Interviewer: How does a small protein grip a site that mixes greasy side chains, exposed backbone and positive charges? That is the problem on this putative transcriptional regulator from Actinomycetes.

The target sequence is: MAIVVRIDVELARRKLSVGEFAERVGLTPANVAVLKNGRAKAVRFSTLEAMCQVLECQPGDLLEWVPDGEPDRGDREAGAELSPPHRRG

The starting minibinder is: SLPRVSKKKLSNGDVLVVILKPDGELYRNVIAKGKEPGLYAGFDSPEEAREFFKEFIPKSDKDLFEAFEEAVKEVLAQ

Computed backbone of the complex, before any changes:
């Protein structure tokens, strides 16, 4: 079981590049890669706040608890499958 | 036993921090110039961390890649 930070859906909704997101939040591109690949082990609340400000969302939109035994919706694939902006581009 | 730490300042002013825990886990942060540490990546081993770094860090960022390899060597040698 793990808490996963998921930013791909919100990035796509806002049409933000990784580089622009990194700059606005104050993270390096290397750290954004960590977020996108499910490797974030600890995140400061101030960083979470900055992410919410930039993405115009709530912490609950970015955090998901994935219990053991759940079908893997694939954080590596769920973002692409669930949230391409298929209705609006 | 205590965690082993290496910090490397990059030419662009970013700071790489690598932490090797006694149990073999490795934590890593690349802190943007002038910013507070915002998040840490976690890996089960230094080898896993190296594989992630090679896959996701552009070769054009040689300064970061070299700093990472040096930092890992340093914590392993402590």
């Amino acid at each position: 079981m793990a808490i996963v930070v998921r930013i791909d859906v919100e990035l796509a909704r806002r049409k933000l590049s990784v580089g622009e997101f990194a700059e606005r939040v104050g993270l390096t591109p290397a750290n954004v890669a960590v977020l996108k690949n499910g490797r974030a082990k600890a995140v400061r609340f101030s960083t979470l706040e900055a992410m919410c400000q930039v993405l115009e969302c709530q912490p609950g939109d970015l955090l998901e608890w994935v219990p053991d035994g759940e079908p893997d919706r694939g954080d590596r694939e769920a973002g692409a499958e669930l949230s391409p902006p298929h209705r609006r581009g | 036993s205590l965690p082993r730490v290496s910090k490397k300042k990059l030419s662009n002013g970013d700071v790489l921090v690598v932490i090797l825990k006694p149990d073999g886990e490795l934590y890593r942060n690349v802190i943007a110039k002038g910013k507070e540490p915002g998040l840490y990546a976690g890996f089960d081993s230094p080898e896993e961390a190296r594989e992630f770094f090679k896959e996701f860090i552009p070769k054009s960022d040689k300064d970061l890649f070299e700093a990472f390899e040096e930092a890992v060597k340093e914590v392993l040698a402590q």

Designer: It has to cover the greasy parts while finding partners for the polar groups it buries. Here one binder strand pairs with the target's backbone, with a helix and another strand alongside. All structures and changes in binding are computed, not measured.

Interviewer: Each round makes replacements in the working design, the best binder so far. Does Ala32 to Gln with Phe56 to Ser undermine it?

Designer: Yes, predicted binding falls. Ala32, in a loop, grazes the target's Gly26 to Thr28, and Phe56, in the first helix, rests on target Asn37. The variant has no reliable pose, so crowding by glutamine and loss of the ring are only possible causes.

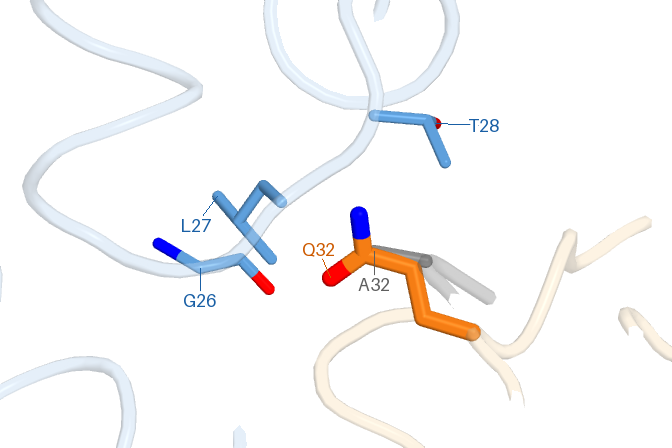
Ala32 to Gln near target Gly26, Leu27 and Thr28, with the old side chain gray, the new one orange and target residues blue. Throughout, dashed lines are the polar contacts of just the one model drawn; the text goes by what most predictions agree on, which may be fewer bonds.

Interviewer: Does Leu39 to Phe with Phe56 to Tyr weaken the interaction?

Designer: Yes, it is predicted to. Leu39, on the pairing strand, nestles among target Leu27, Asn31, Val34, Leu35 and Val43. A rigid ring may not fit that mostly greasy pocket, though no dependable pose emerges to show it.

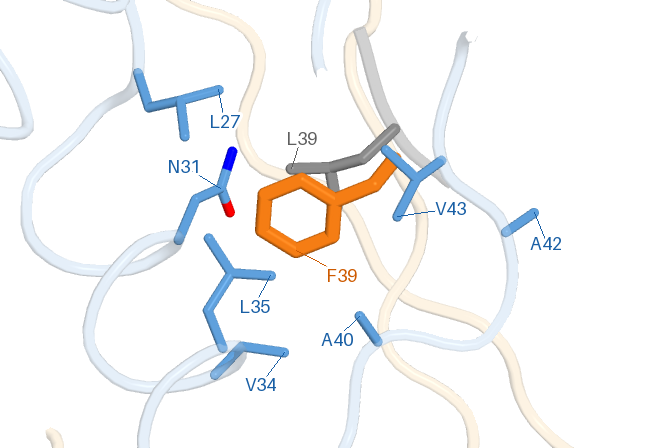
Leu39 to Phe among target Leu27, Asn31, Val34, Leu35 and Val43.

Interviewer: What's the verdict on Ala41 to Ser with Glu48 to Arg?

Designer: Unfavorable, with much weaker predicted binding. Ala41, on the pairing strand, touches target Val34, and Glu48, in the first helix, forms a salt bridge with target Arg39. The new pose is uncertain, but a hydroxyl beside valine and an arginine facing arginine could both cost something.

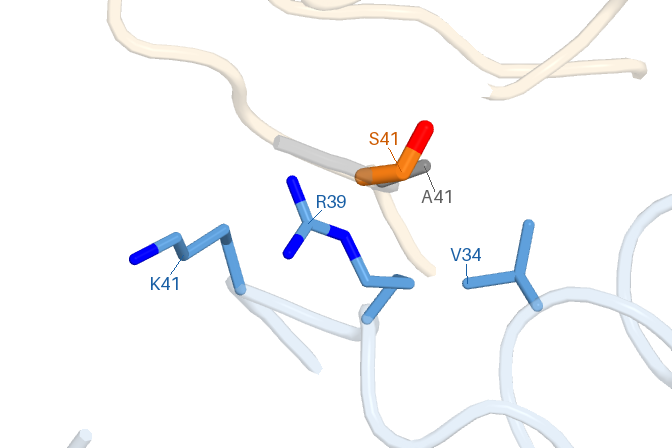
Ala41 to Ser near target Val34, Arg39 and Lys41.

Interviewer: Is Tyr27 to Asp with Leu39 to Ala worth it?

Designer: Probably not; binding is predicted to fall sharply, leaving no trustworthy pose. Tyr27, on the neighboring strand, lies against target Lys41. Aspartate offers a complementary charge but less surface, while alanine would leave Leu39's pocket largely empty.

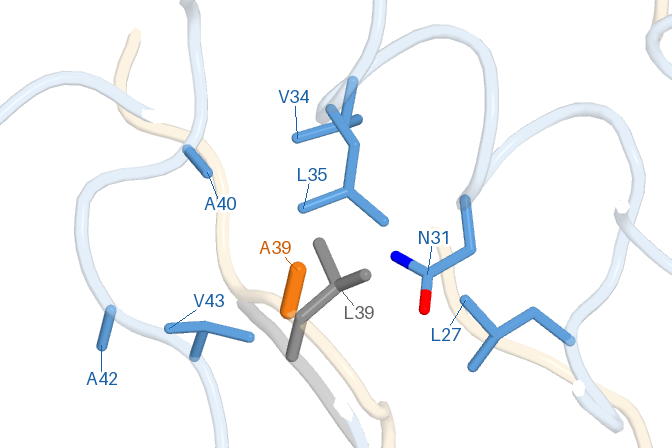
Leu39 to Ala among target Leu27, Val34, Leu35 and Val43.

Interviewer: How would the binder fare with Tyr27 to Ile and Glu48 to Ala?

Designer: Likely far worse. The ring against target Lys41 and the charge pairing with target Arg39 both go, and the binder cannot be placed with confidence. Either loss could be responsible.

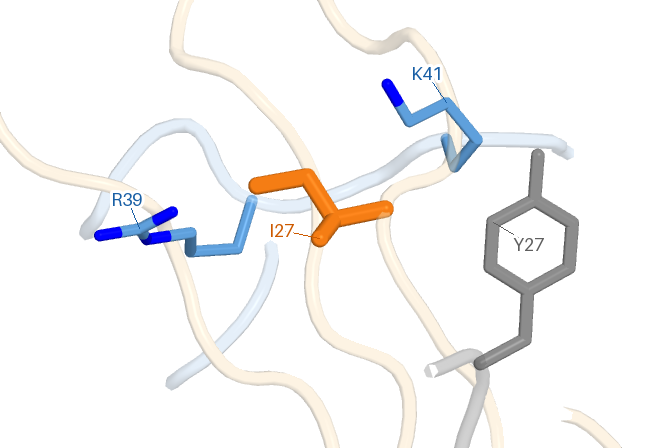
Tyr27 to Ile near target Arg39 and Lys41, with the variant laid onto the earlier design's pose.

Interviewer: Does Lys35 to His with Phe56 to Tyr undermine the working design?

Designer: No, it keeps pace in the prediction. In the loop before the pairing strand, histidine settles on target Gly26, which lysine only brushes. Tyr56 adds a hydrogen bond to target Asn37, perhaps just repaying the cost of taking its hydroxyl from water. The starting design stays.

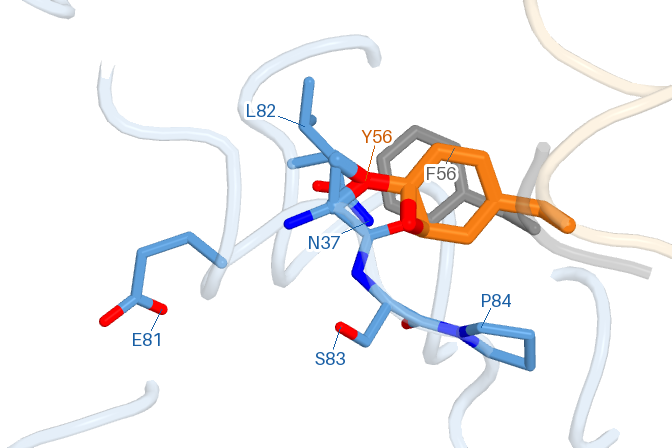
Phe56 to Tyr with target Asn37 and Glu81 to Pro84, the old binder laid onto the new pose.

Interviewer: Does Glu36 to Pro with Phe65 to His weaken the interaction?

Designer: No, it is predicted to tighten, and both replacements carry forward. Pro36 just reaches target Arg44, where glutamate has no steady contact, and position 65, in the second helix, stays clear of the target. Binder Phe52 gains contact with target Ala33, while binder Pro37 loses its backbone hydrogen bond to Arg44. Proline may stiffen the loop, but the contacts don't clearly explain the gain.

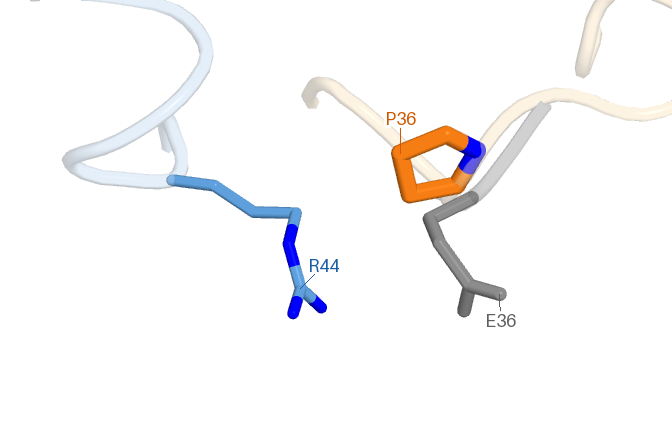
Glu36 to Pro beside target Arg44.

Interviewer: What's the verdict on Lys35 to Glu with Phe56 to Tyr?

Designer: Unfavorable: weaker predicted binding. Glutamate touches target Gly26, as lysine now does, Tyr56 bonds to target Asn37, and binder Pro37 recovers its bond. The contacts don't account for the drop, though the reversed charge is a suspect.

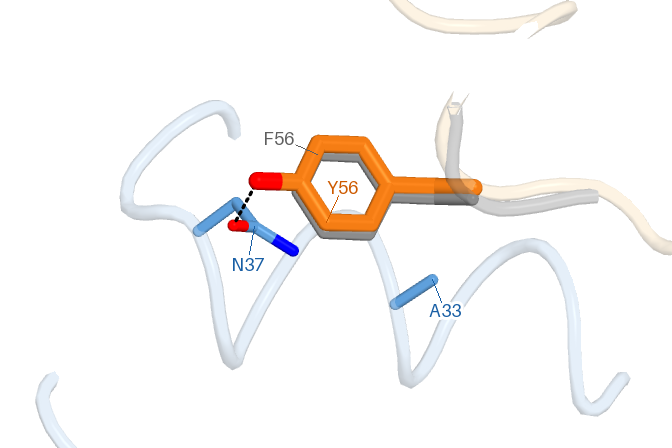
Phe56 to Tyr beside target Ala33 and Asn37.

Interviewer: Is Lys35 to Tyr with Leu39 to Ile worthwhile?

Designer: Probably not; binding is expected to fall. Tyrosine keeps the contact with target Gly26. Isoleucine picks up target Ala40 but loses Val34 and Val43, suggesting that branching near the backbone suits this pocket poorly. Binder Arg28 also loses its hydrogen bond to target Ala30's backbone.

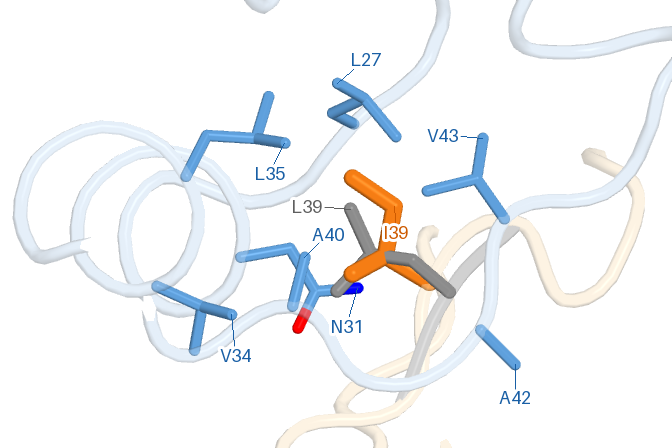
Leu39 to Ile among target Leu27, Val34, Leu35, Ala40 and Val43.

Interviewer: Were the binder to carry Leu2 to Met and Gly38 to Asp, how would it fare?

Designer: Likely better, and this becomes the working design. Position 2, near the chain's start, makes no steady target contact either way. Asp38, just before the pairing strand, keeps glycine's backbone bond with target Arg44, lies against target Leu27 and Thr47, and hydrogen-bonds to target Asn31. A short polar side chain plausibly fills unused space here, although the replacements aren't separated. Binder Lys35 and Leu39 slip off target Gly26 and Leu27, respectively.

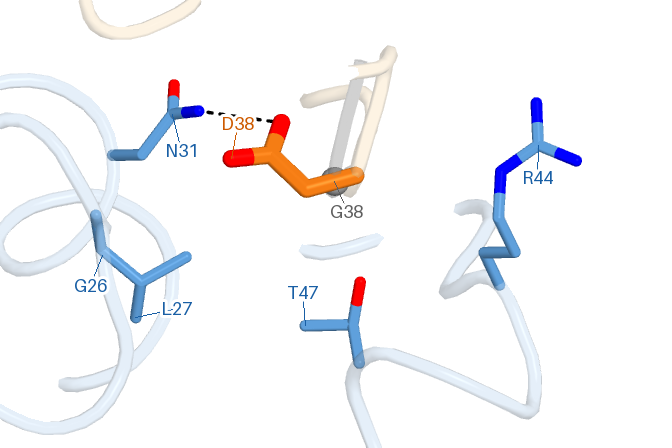
Gly38 to Asp among target Leu27, Asn31, Arg44 and Thr47.

Interviewer: Does Phe56 to Tyr with Asp63 to Glu undermine that?

Designer: Yes, according to the prediction. Tyr56 bonds to target Asn37 but no longer packs against it. Position 63, in the second helix, has no steady target contact with either residue, so any effect there is presumably indirect.

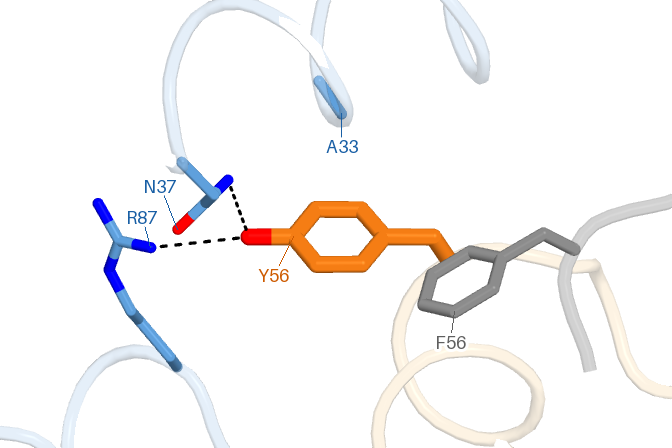
Phe56 to Tyr with target Ala33, Asn37 and Arg87.

Interviewer: Does Gly42 to Ser with Ile57 to Val weaken the interaction?

Designer: Yes, in the model it does. Ser42 keeps the strand's backbone bond with target Arg39 and adds contact with target Lys41. Valine, in the loop after the first helix, hardly reaches target Ala30, which isoleucine covers. That lost greasy contact may outweigh the addition.

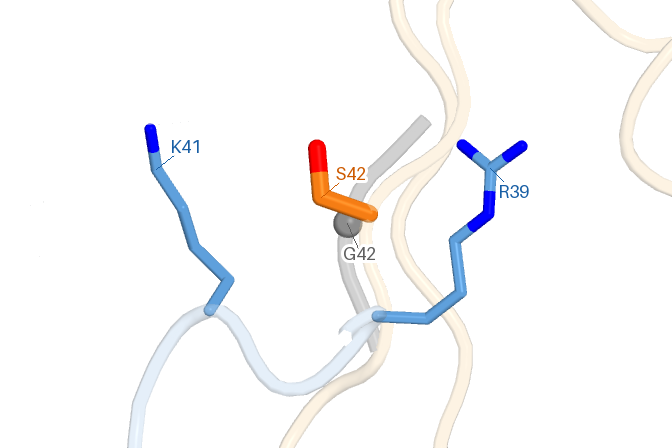
Gly42 to Ser beside target Arg39 and Lys41.

Interviewer: What's the verdict on Phe56 to Tyr with Leu76 to Lys?

Designer: Indifferent, with no real predicted change, so neither is kept. Tyr56 both rests on and bonds to target Asn37, and binder Arg28 gains a bond to target Asn31. Position 76, late in the second helix, stays off the interface. Extra hydrogen bonds need not bring a gain.

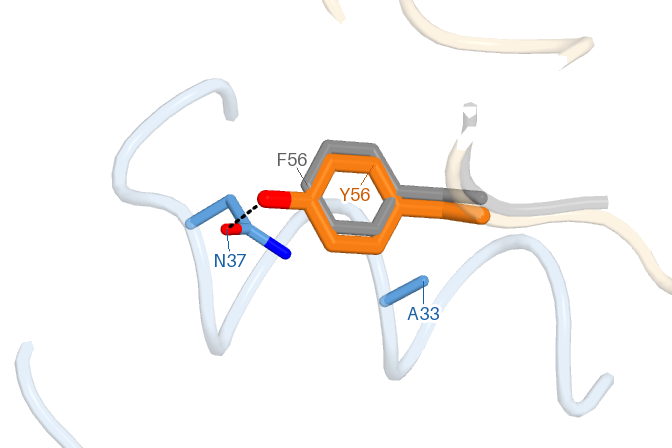
Phe56 to Tyr near target Ala33 and Asn37.

Interviewer: Is Tyr40 to Ser with Phe52 to Tyr worth trying?

Designer: Probably not; a large fall in binding is predicted. Ser40 preserves the backbone pairing with target Lys41 and Ala42, though serine favors strands less than tyrosine does. In the first helix, Tyr52 bonds to target Asn37 but loses phenylalanine's contact with target Val34. The hydroxyl may pull the ring off that greasy surface.

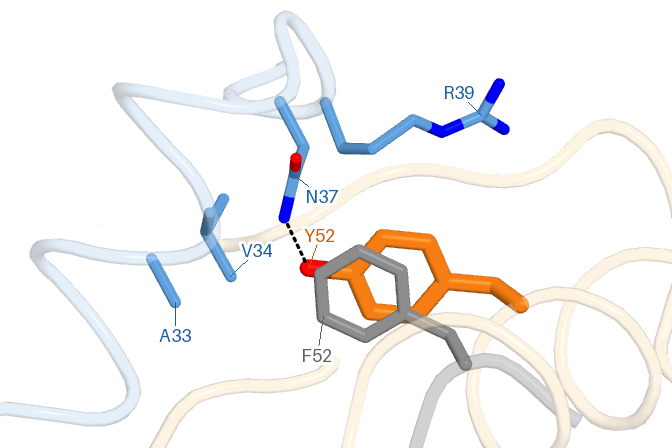
Phe52 to Tyr among target Ala33, Val34, Asn37 and Arg39.

Interviewer: How would Arg28 to Met with Ile31 to Gln fare?

Designer: Likely better, and both join the working design. On the neighboring strand, Met28 gives up arginine's bond to target Ala30's backbone and skims target Val34. Gln31 grazes target Thr28, as isoleucine does, and also Asn31. Binder Pro36 now leans on target Arg44, and Asp38's side-chain bond shifts from target Asn31 to Thr47. The gain may come from this resettling, or from removing a positive charge near a basic site.

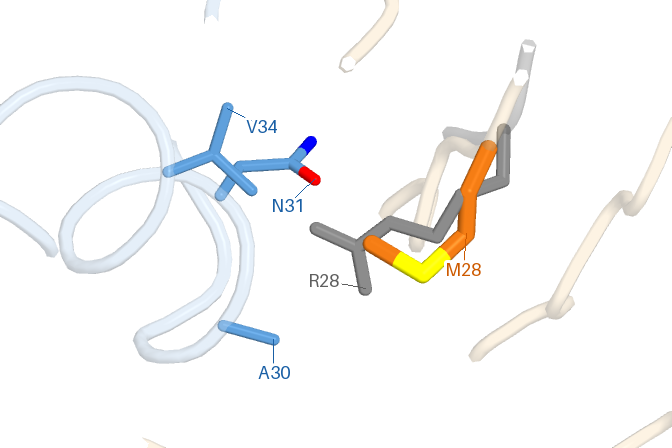
Arg28 to Met near target Ala30, Asn31 and Val34.

Interviewer: Does Asn29 to Leu with Leu39 to Met undermine it?

Designer: Yes, binding is predicted to weaken. Methionine keeps the pocket contacts and adds target Leu27. But Leu29 cannot make asparagine's hydrogen bond to target Asn31, and binder Val30, next door, loses its backbone bonds to target Thr28 and Asn31 and its contact with Ala30. Loosening that polar network seems the likelier cause.

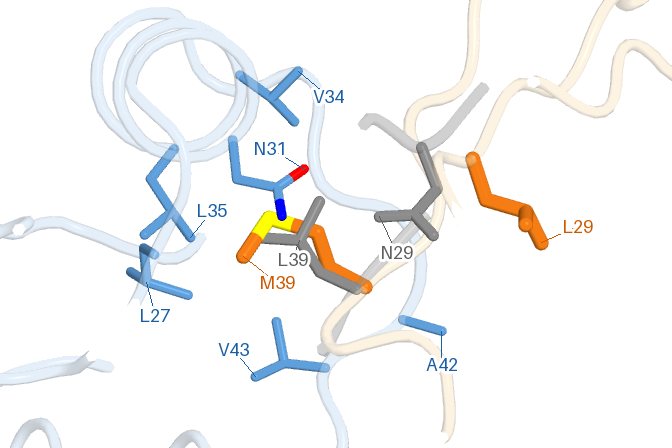
Leu39 to Met and Asn29 to Leu, with target Leu27, Asn31, Val34, Leu35 and Val43.

Interviewer: Does Pro36 to Asp with Phe52 to His weaken the interaction?

Designer: Yes, that is the prediction. Asp36 touches target Arg44, like proline, without forming a salt bridge. His52 bonds to target Asn37 but lets go of Ala33, Val34 and Arg39. As with tyrosine, a polar ring appears a poor trade for broad packing.

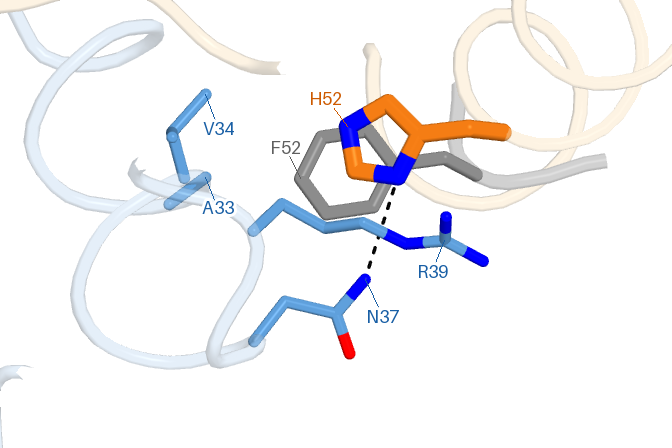
Phe52 to His among target Ala33, Val34, Asn37 and Arg39.

Interviewer: What's the verdict on Val30 to Asn with Leu39 to Arg?

Designer: Strongly unfavorable for predicted binding, and no convincing pose remains. Arginine would push a charge into the greasy pocket, and asparagine would replace the nonpolar surface that Val30 lays on target Thr28 and Ala30.

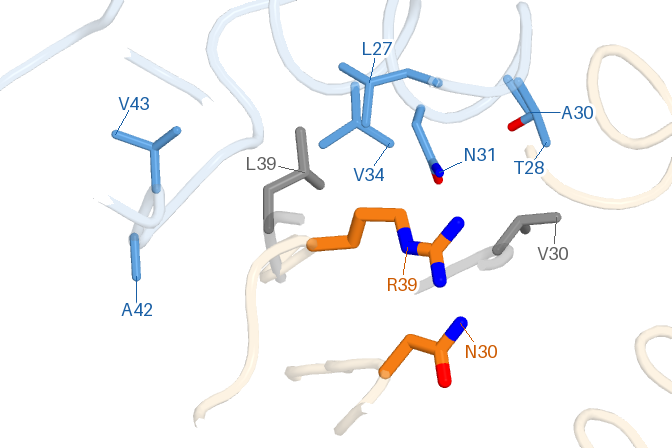
Leu39 to Arg and Val30 to Asn, with target Thr28, Ala30, Asn31, Val34 and Val43.

Interviewer: On the present working design, is Phe56 to Tyr with Leu76 to Lys worth it?

Designer: Not for binding; no change is expected. Tyr56 simply lies on target Asn37 as phenylalanine does, and Lys76 makes no steady target contact. The working design stands.

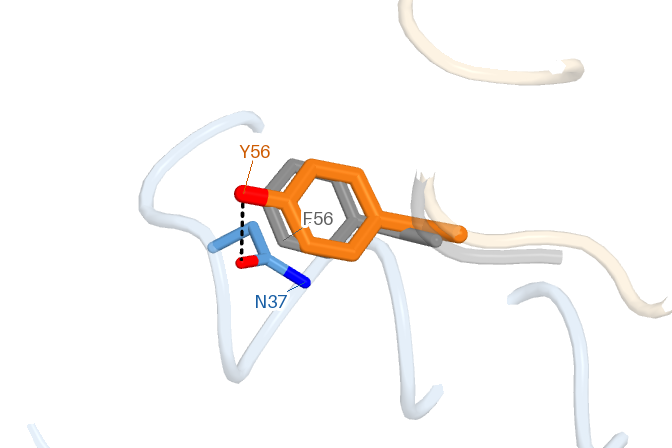
Phe56 to Tyr beside target Asn37.

Interviewer: Which design comes out best?

Designer: The one carrying Met2, Met28, Gln31, Pro36, Asp38 and His65. It has a confident modelled interface and is predicted to bind far better than the start.

Its sequence is: SMPRVSKKKLSNGDVLVVILKPDGELYMNVQAKGKPPDLYAGFDSPEEAREFFKEFIPKSDKDLHEAFEEAVKEVLAQ

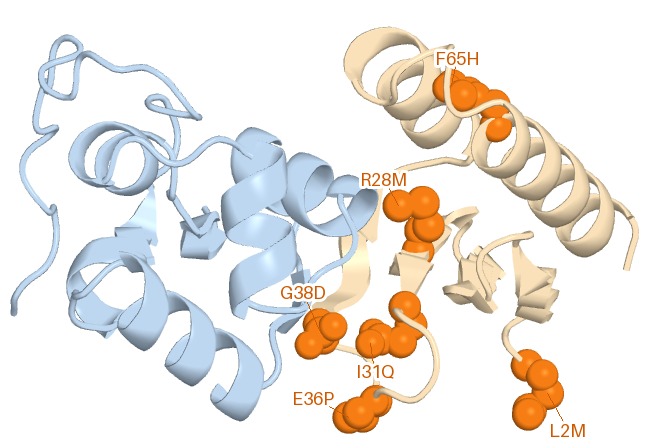
The whole final complex, with the target pale blue, the binder pale orange and side chains that differ from the start as orange spheres.

Interviewer: So what does this target want from a binder?

Designer: The predictions favor backbone pairing from binder positions 38, 40 and 42 to the target's Arg39 through Arg44. Around that, they favor leucine at 39 in the greasy pocket, phenylalanine at 52 over target Ala33 and Val34, and glutamate at 48 facing target Arg39. Binder Asn29 and Val30 hold the target's Thr28 to Asn31, with Ile57 covering Ala30. Proline at 36 and a short polar aspartate at 38 appear to suit the loop, while 56 takes an aromatic ring, with no evident benefit from a hydroxyl.

Since replacements come in pairs, these individual preferences are inferences. The predictions argue against shrinking, reshaping or charging the side chain at 39, losing the acid at 48, and trading the packing at 52 for a hydrogen bond.